The target is the HTH-type transcriptional repressor SmtB from Brevibacterium: MRMARDAYPHLKFDDNGEPCIPDDLTDAQAIELTADIFKVLATPSRLRILLALSHSPLTVSELVLLTNLSQPLVSQHLRTLRNQRLVSVKRSGREAHYEVTDHHVTHIIQDALAHSAELCD

The starting design is a 66-residue minibinder: SRAVRFLRRAIDYDRAYIRTVERGLRESGGGHAERLRKAIANARESIRELQRRLRAQQRLDRAAAQ

In silico complex, binder last:
Amino acid sequence: MRMARDAYPHLKFDDNGEPCIPDDLTDAQAIELTADIFKVLATPSRLRILLALSHSPLTVSELVLLTNLSQPLVSQHLRTLRNQRLVSVKRSGREAHYEVTDHHVTHIIQDALAHSAELCD
Amino acid sequence: SRAVRFLRRAIDYDRAYIRTVERGLRESGGGHAERLRKAIANARESIRELQRRLRAQQRLDRAAAQ
């Protein structure tokens, strides 16, 4: 399935509907995409949710349990994360399970946490 | 070294993750408990891999000091 243009308004697409991936680090589009990722990550509650998903898909109730956030807040953040394609949903029976679509994002968060822990020491 | 410190921090994170999930597991049953046990198993495997990388990095650091 080709990437939806509406979900990635800053990405240019070629005639085949494939995204144009930049070849150098000065490309303004690549920088804007990267900035958009960090905007999504700039909320502590969303970081907690993404970290809780590091090793297994989880349901809303499991995320509530592990993060100590309210269910309405977890649900709202999952909708935002899904709209940004940072998590995906899979159904198993009647329960939706959420998982991270790209483990590079969780590694970025984990590295930032490790660095922040050094600053506090 | 910086690499060693970051690997140790990643291991510490996975250990904290396991403690958090174990706390939740005490209040879970059925399918939820099974899923949380799988999360713990995956985190333990991640720790084993990080420990292998840590040992390899420590050998490199010692070789560079000689």

The site includes a target loop running from H55 to T59, the nearby helical residues A52, E62, L65 and L66, the strand residues E95 and H97, and a helical stretch from Q110 to E118. The binder's first helix reaches from that stretch past H55 to L66, while its second meets H55, E62 and the strand residues. Every residue named here with a number below 50 belongs to the binder, and the rest belong to the target.

All structures and binding outcomes here are computed predictions, not laboratory measurements. Each mutant is made from, and compared with, the baseline, meaning the best design so far.

N42L changes a second-helix asparagine that rests against target H55 and hydrogen-bonds to its backbone. The mutation is a predicted loss for binding, and the mutant has no reliable placement on the target. Leucine is similar in size but lacks the amide, so the missing hydrogen bond is the likely cost.

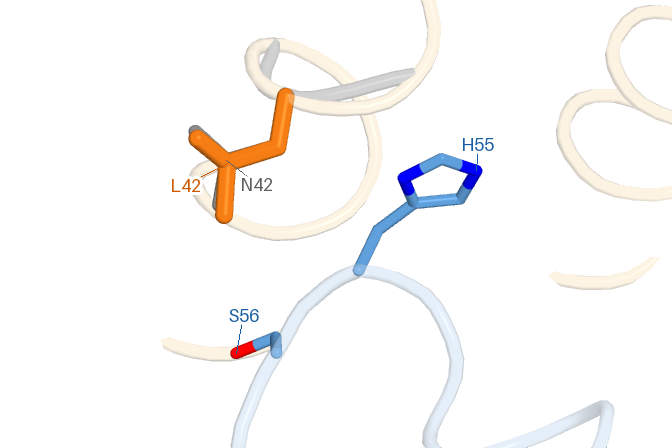
N42L, laid onto the baseline pose near target H55 and S56, with the old side chain gray, the new one orange and target residues blue. In every panel, a dashed line is a polar contact in that particular model; the text goes by what most predictions agree on, which may be fewer bonds.

H32Q replaces a second-helix histidine that touches and hydrogen-bonds to target E62. One would expect this mutant to bind about as tightly as the baseline. Glutamine stays against E62 and bonds to S61 instead, while binder F6 and R9 lose contact with A114 and A117, respectively. One polar contact seems to stand in for another, and the mutation is not kept.

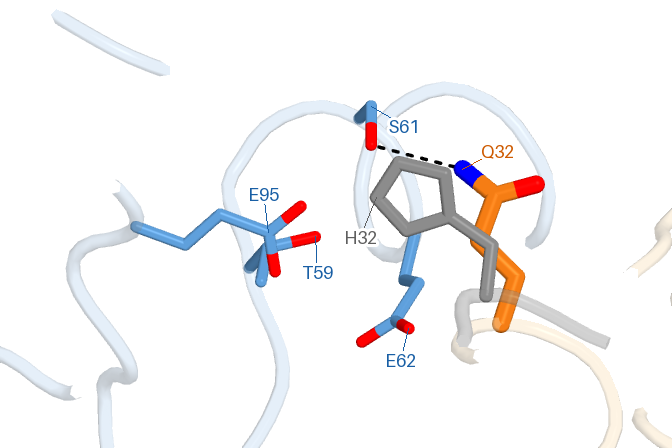
H32Q with target T59, S61, E62 and E95.

R44E reverses the charge of a second-helix residue that has no steady contact with the target. In the prediction, it neither helps nor hurts binding. Glutamate finds no lasting partner either, which probably explains the indifference, and the baseline stands.

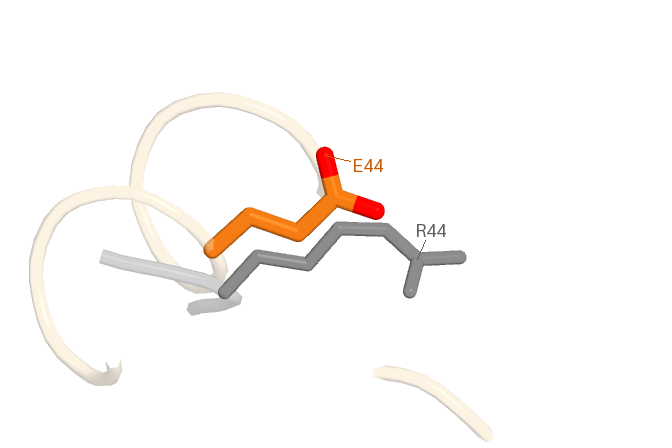
R44E, with no target residue close enough to draw.

D14T+A43H alters two neighbours of target H55: D14 hydrogen-bonds to it from the first helix, and A43 lies against it from the second. The pair is a loss for modelled binding and leaves the binder's position uncertain. Threonine may miss the bond, or histidine may crowd the ring, but this mutant cannot separate the two effects.

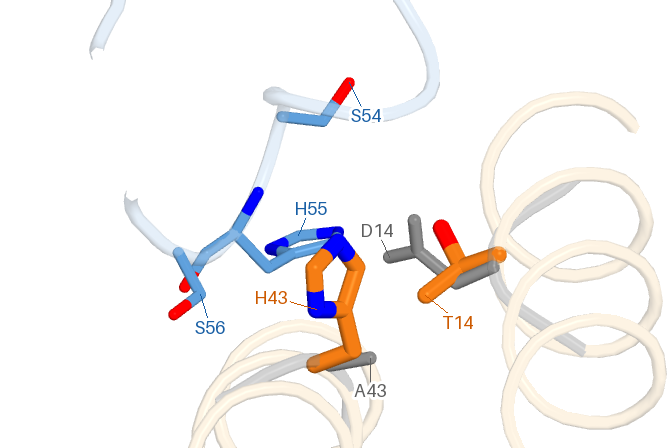
D14T+A43H, laid onto the baseline pose, with target S54, H55 and S56.

H32Y+A39N changes the histidine that bonds to target E62, along with a second-helix alanine that grazes H55 and S56. One would expect weaker binding than the baseline's. No trustworthy complex emerges. Both side chains grow, so crowding is plausible, though neither can be singled out.

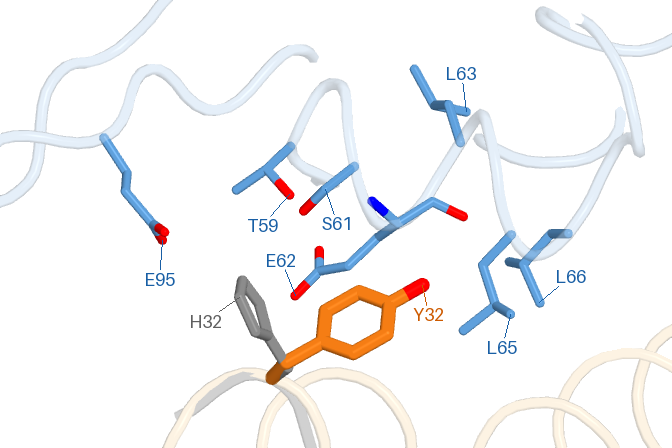
H32Y from the double mutant, laid onto the baseline pose, with target residues including S61, E62 and L65.

A39K changes that alanine alone, at the edge of target H55 and S56. It is computed to hurt binding, and the mutant cannot be placed with confidence. The space beside the loop may suit only a small residue, which would also fit the result for the pair containing A39N.

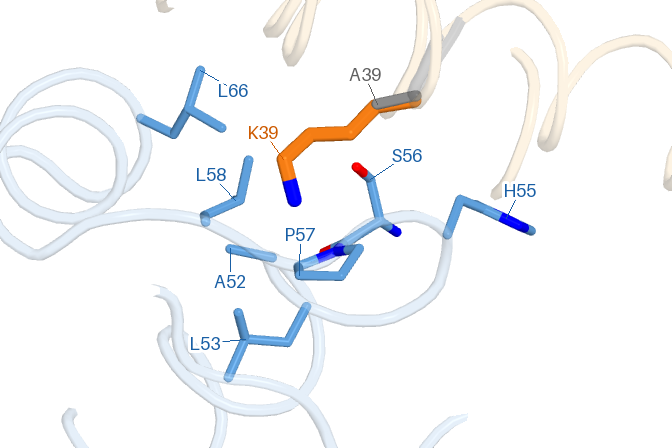
A39K, laid onto the baseline pose, with target residues including H55, S56, P57 and L58.

R35Y replaces a second-helix arginine that forms salt bridges with target E62 and E95, lies against E62 and H97, and hydrogen-bonds to H97. This is a predicted loss for binding, with no dependable structure to inspect. A neutral ring presumably cannot replace a positive charge between two acids.

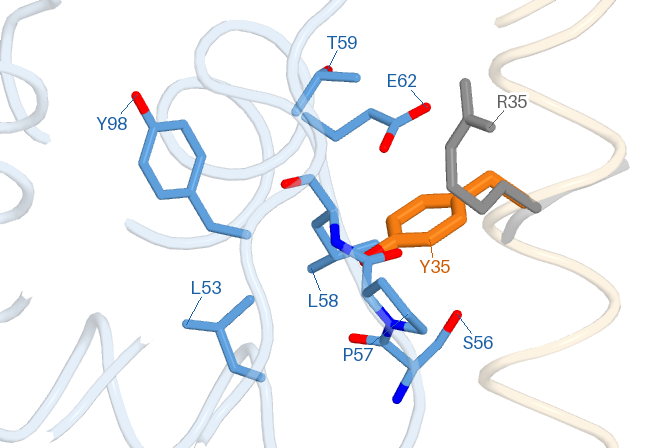
R35Y, laid onto the baseline pose, with target residues including L58, T59 and E62.

L36V shortens a second-helix leucine that lightly brushes target L58 and L66. The mutant is expected to bind more weakly than the baseline, and its placement is unresolved. Such light contacts hardly explain the result, although valine's branching next to the backbone generally suits helices less well.

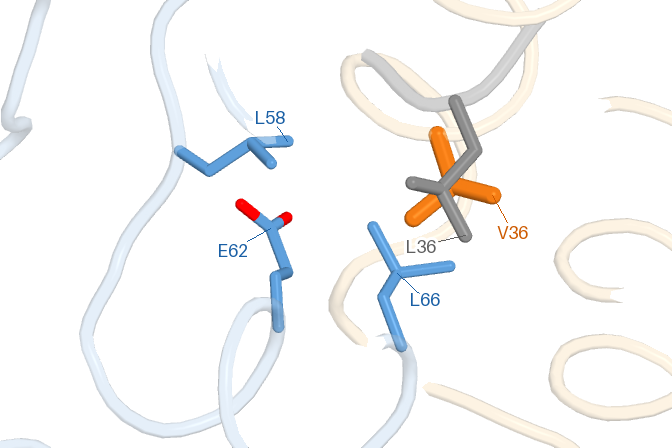
L36V with target L58, E62 and L66.

R35K puts a different positive side chain in place of the arginine bridging target E62 and E95. It hurts predicted binding, and no clear bound arrangement appears. Charge alone seems insufficient: arginine's broad, flat tip can engage several partners at once more readily than lysine's single amine.

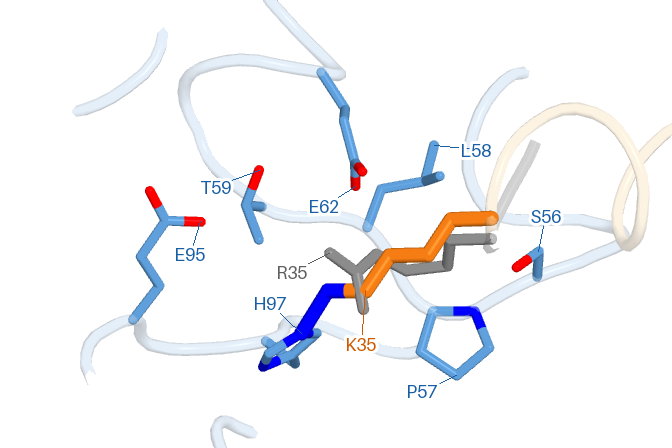
R35K with target residues including E62, E95 and H97.

S28F+L36F changes a binder loop serine that skims target L65, plus the leucine near L58 and L66. The pair is modelled as roughly binding-neutral. Both rings settle against L65, and F36 also meets E62, but binder Y13 loses its hydrogen bond to the L51 backbone. The gains and the loss may cancel, and neither mutation is carried forward.

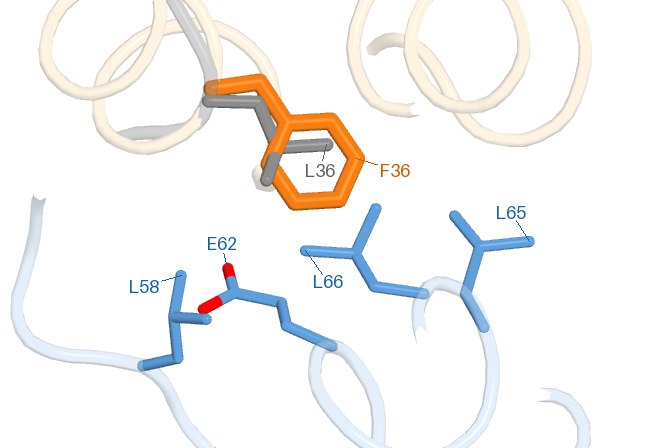
L36F from the double mutant, with target L58, E62, L65 and L66.

D14L puts a hydrophobic residue where aspartate hydrogen-bonds to target H55. One would expect a weaker hold on the target than the baseline has. The complex is too uncertain to read, but leucine's side chain cannot make that bond, which offers a likely explanation.

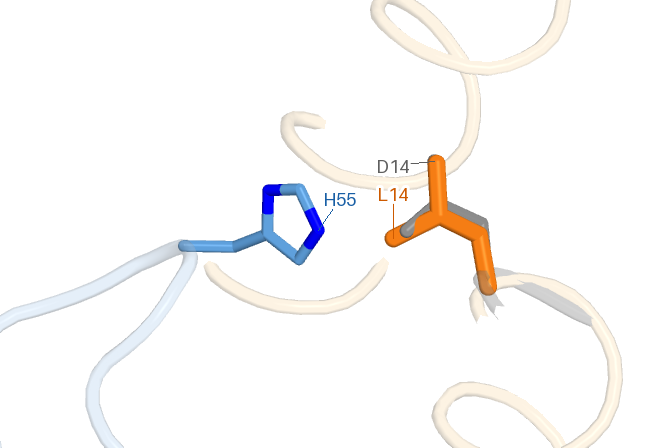
D14L, laid onto the baseline pose, with target H55.

D14Y exchanges the same partner of H55 for an aromatic residue with a hydroxyl. The prediction is that it hurts binding, with no settled position for the binder. Tyrosine can hydrogen-bond, but at a much longer reach. Together with the leucine and threonine mutants, this suggests that a short acid suits the position.

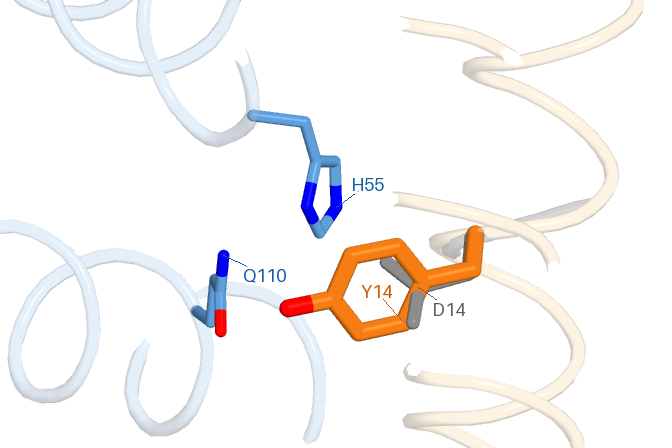
D14Y, laid onto the baseline pose, with target H55 and Q110.

R35L substitutes leucine for the arginine that contacts target E62, E95 and H97. It is a loss for computed binding and yields no credible complex. With tyrosine, lysine and leucine all falling short, the position appears to need arginine's combination of charge, reach and hydrogen bonding.

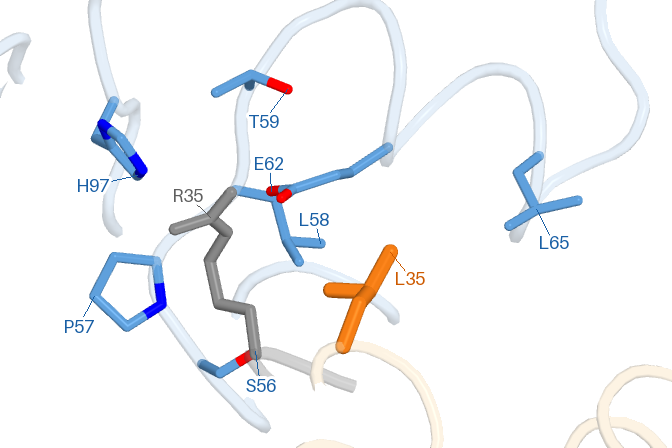
R35L with target residues including L58, E62 and H97.

A43S adds a hydroxyl to the alanine lying against target H55. This mutant is expected to bind less tightly than the baseline, and its contacts cannot be assigned reliably. A snug, nonpolar fit would account for this result and be consistent with the earlier pair containing A43H.

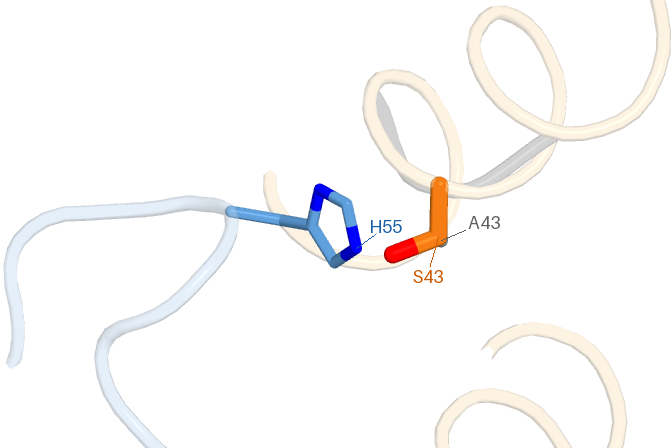
A43S, laid onto the baseline pose, with target H55.

A10K lengthens a first-helix alanine that has no steady target contact. It helps predicted binding by a large margin. Lysine forms a salt bridge with target D111, and binder F6 now touches D111 too. The new charge pair probably anchors this end of the helix, outweighing the loss of the salt bridge from R5 to E118 and the bond from Y13 to the L51 backbone. This mutant replaces the starting design as the baseline.

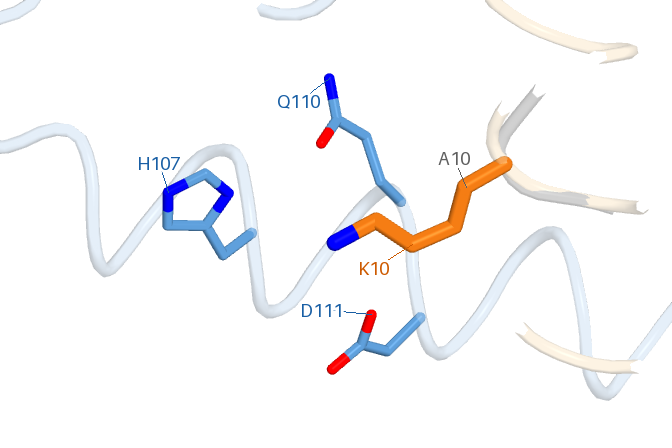
A10K with target H107, Q110 and D111.

Y13I changes a first-helix tyrosine that, in this baseline, leans on target L113 and hydrogen-bonds to its backbone. The mutation is a predicted gain for binding. Isoleucine gives up the bond and nestles against Q110, L113 and A114. A compact hydrophobic side chain apparently fits this helical surface better than the long ring, and Y13I joins A10K in the baseline.

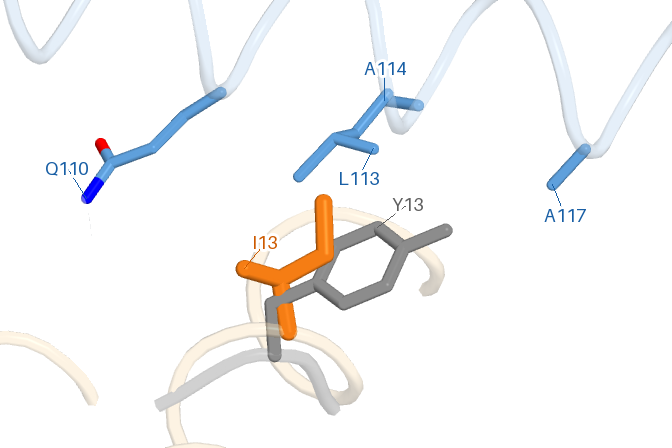
Y13I with target Q110, L113, A114 and A117.

F6H+S28V changes the first-helix phenylalanine lying against target D111 and A114, and the loop serine that skims L65. One would expect this mutant to bind more tightly than the baseline. H6 stays against D111 and hydrogen-bonds to E118 through both side chain and backbone, while V28 still only brushes L65. Elsewhere, binder E27 gains contact with L65, and R9 loses a salt bridge with E118. The new hydrogen bonds are a plausible reason, but neither mutation is tested alone, so the credit stays with the pair. Both are kept.

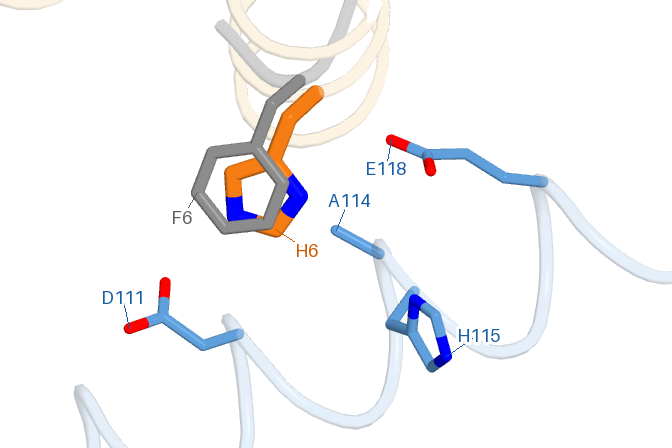
F6H from the double mutant, with target D111, A114, H115 and E118.

The best design overall, predicted to bind far better than the start and with a confidently modelled interface, is F6H+A10K+Y13I+S28V: SRAVRHLRRKIDIDRAYIRTVERGLREVGGGHAERLRKAIANARESIRELQRRLRAQQRLDRAAAQ

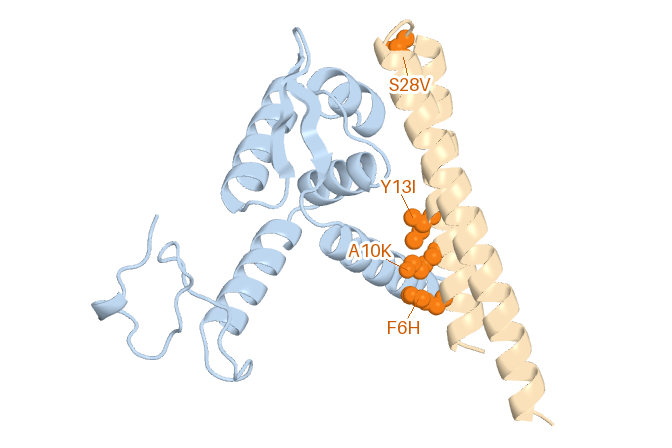
The whole final complex, with the target pale blue, the binder pale orange and side chains that differ from the start shown as orange spheres.

The predictions favor a binder that surrounds target H55 closely. That means a short acid at position 14, an amide at 42 to bond to the backbone, and small alanines at 39 and 43. Y17 also contacts H55 and A52, though it is never varied. At target E62 and E95, they favor arginine at 35, supported by a hydrogen-bonding histidine or glutamine at 32. Along the target helix from Q110 to E118, they favor lysine at 10 to pair with D111 and a compact hydrophobic residue at 13. Histidine at 6, which reaches E118, is favored in company with valine at 28.

Reversing the charge at 44 or adding rings at both 28 and 36 makes little predicted difference. The changes to avoid are replacing R35, even with lysine, shortening L36 to valine, removing the hydrogen bonds to target H55, and enlarging the alanines beside it.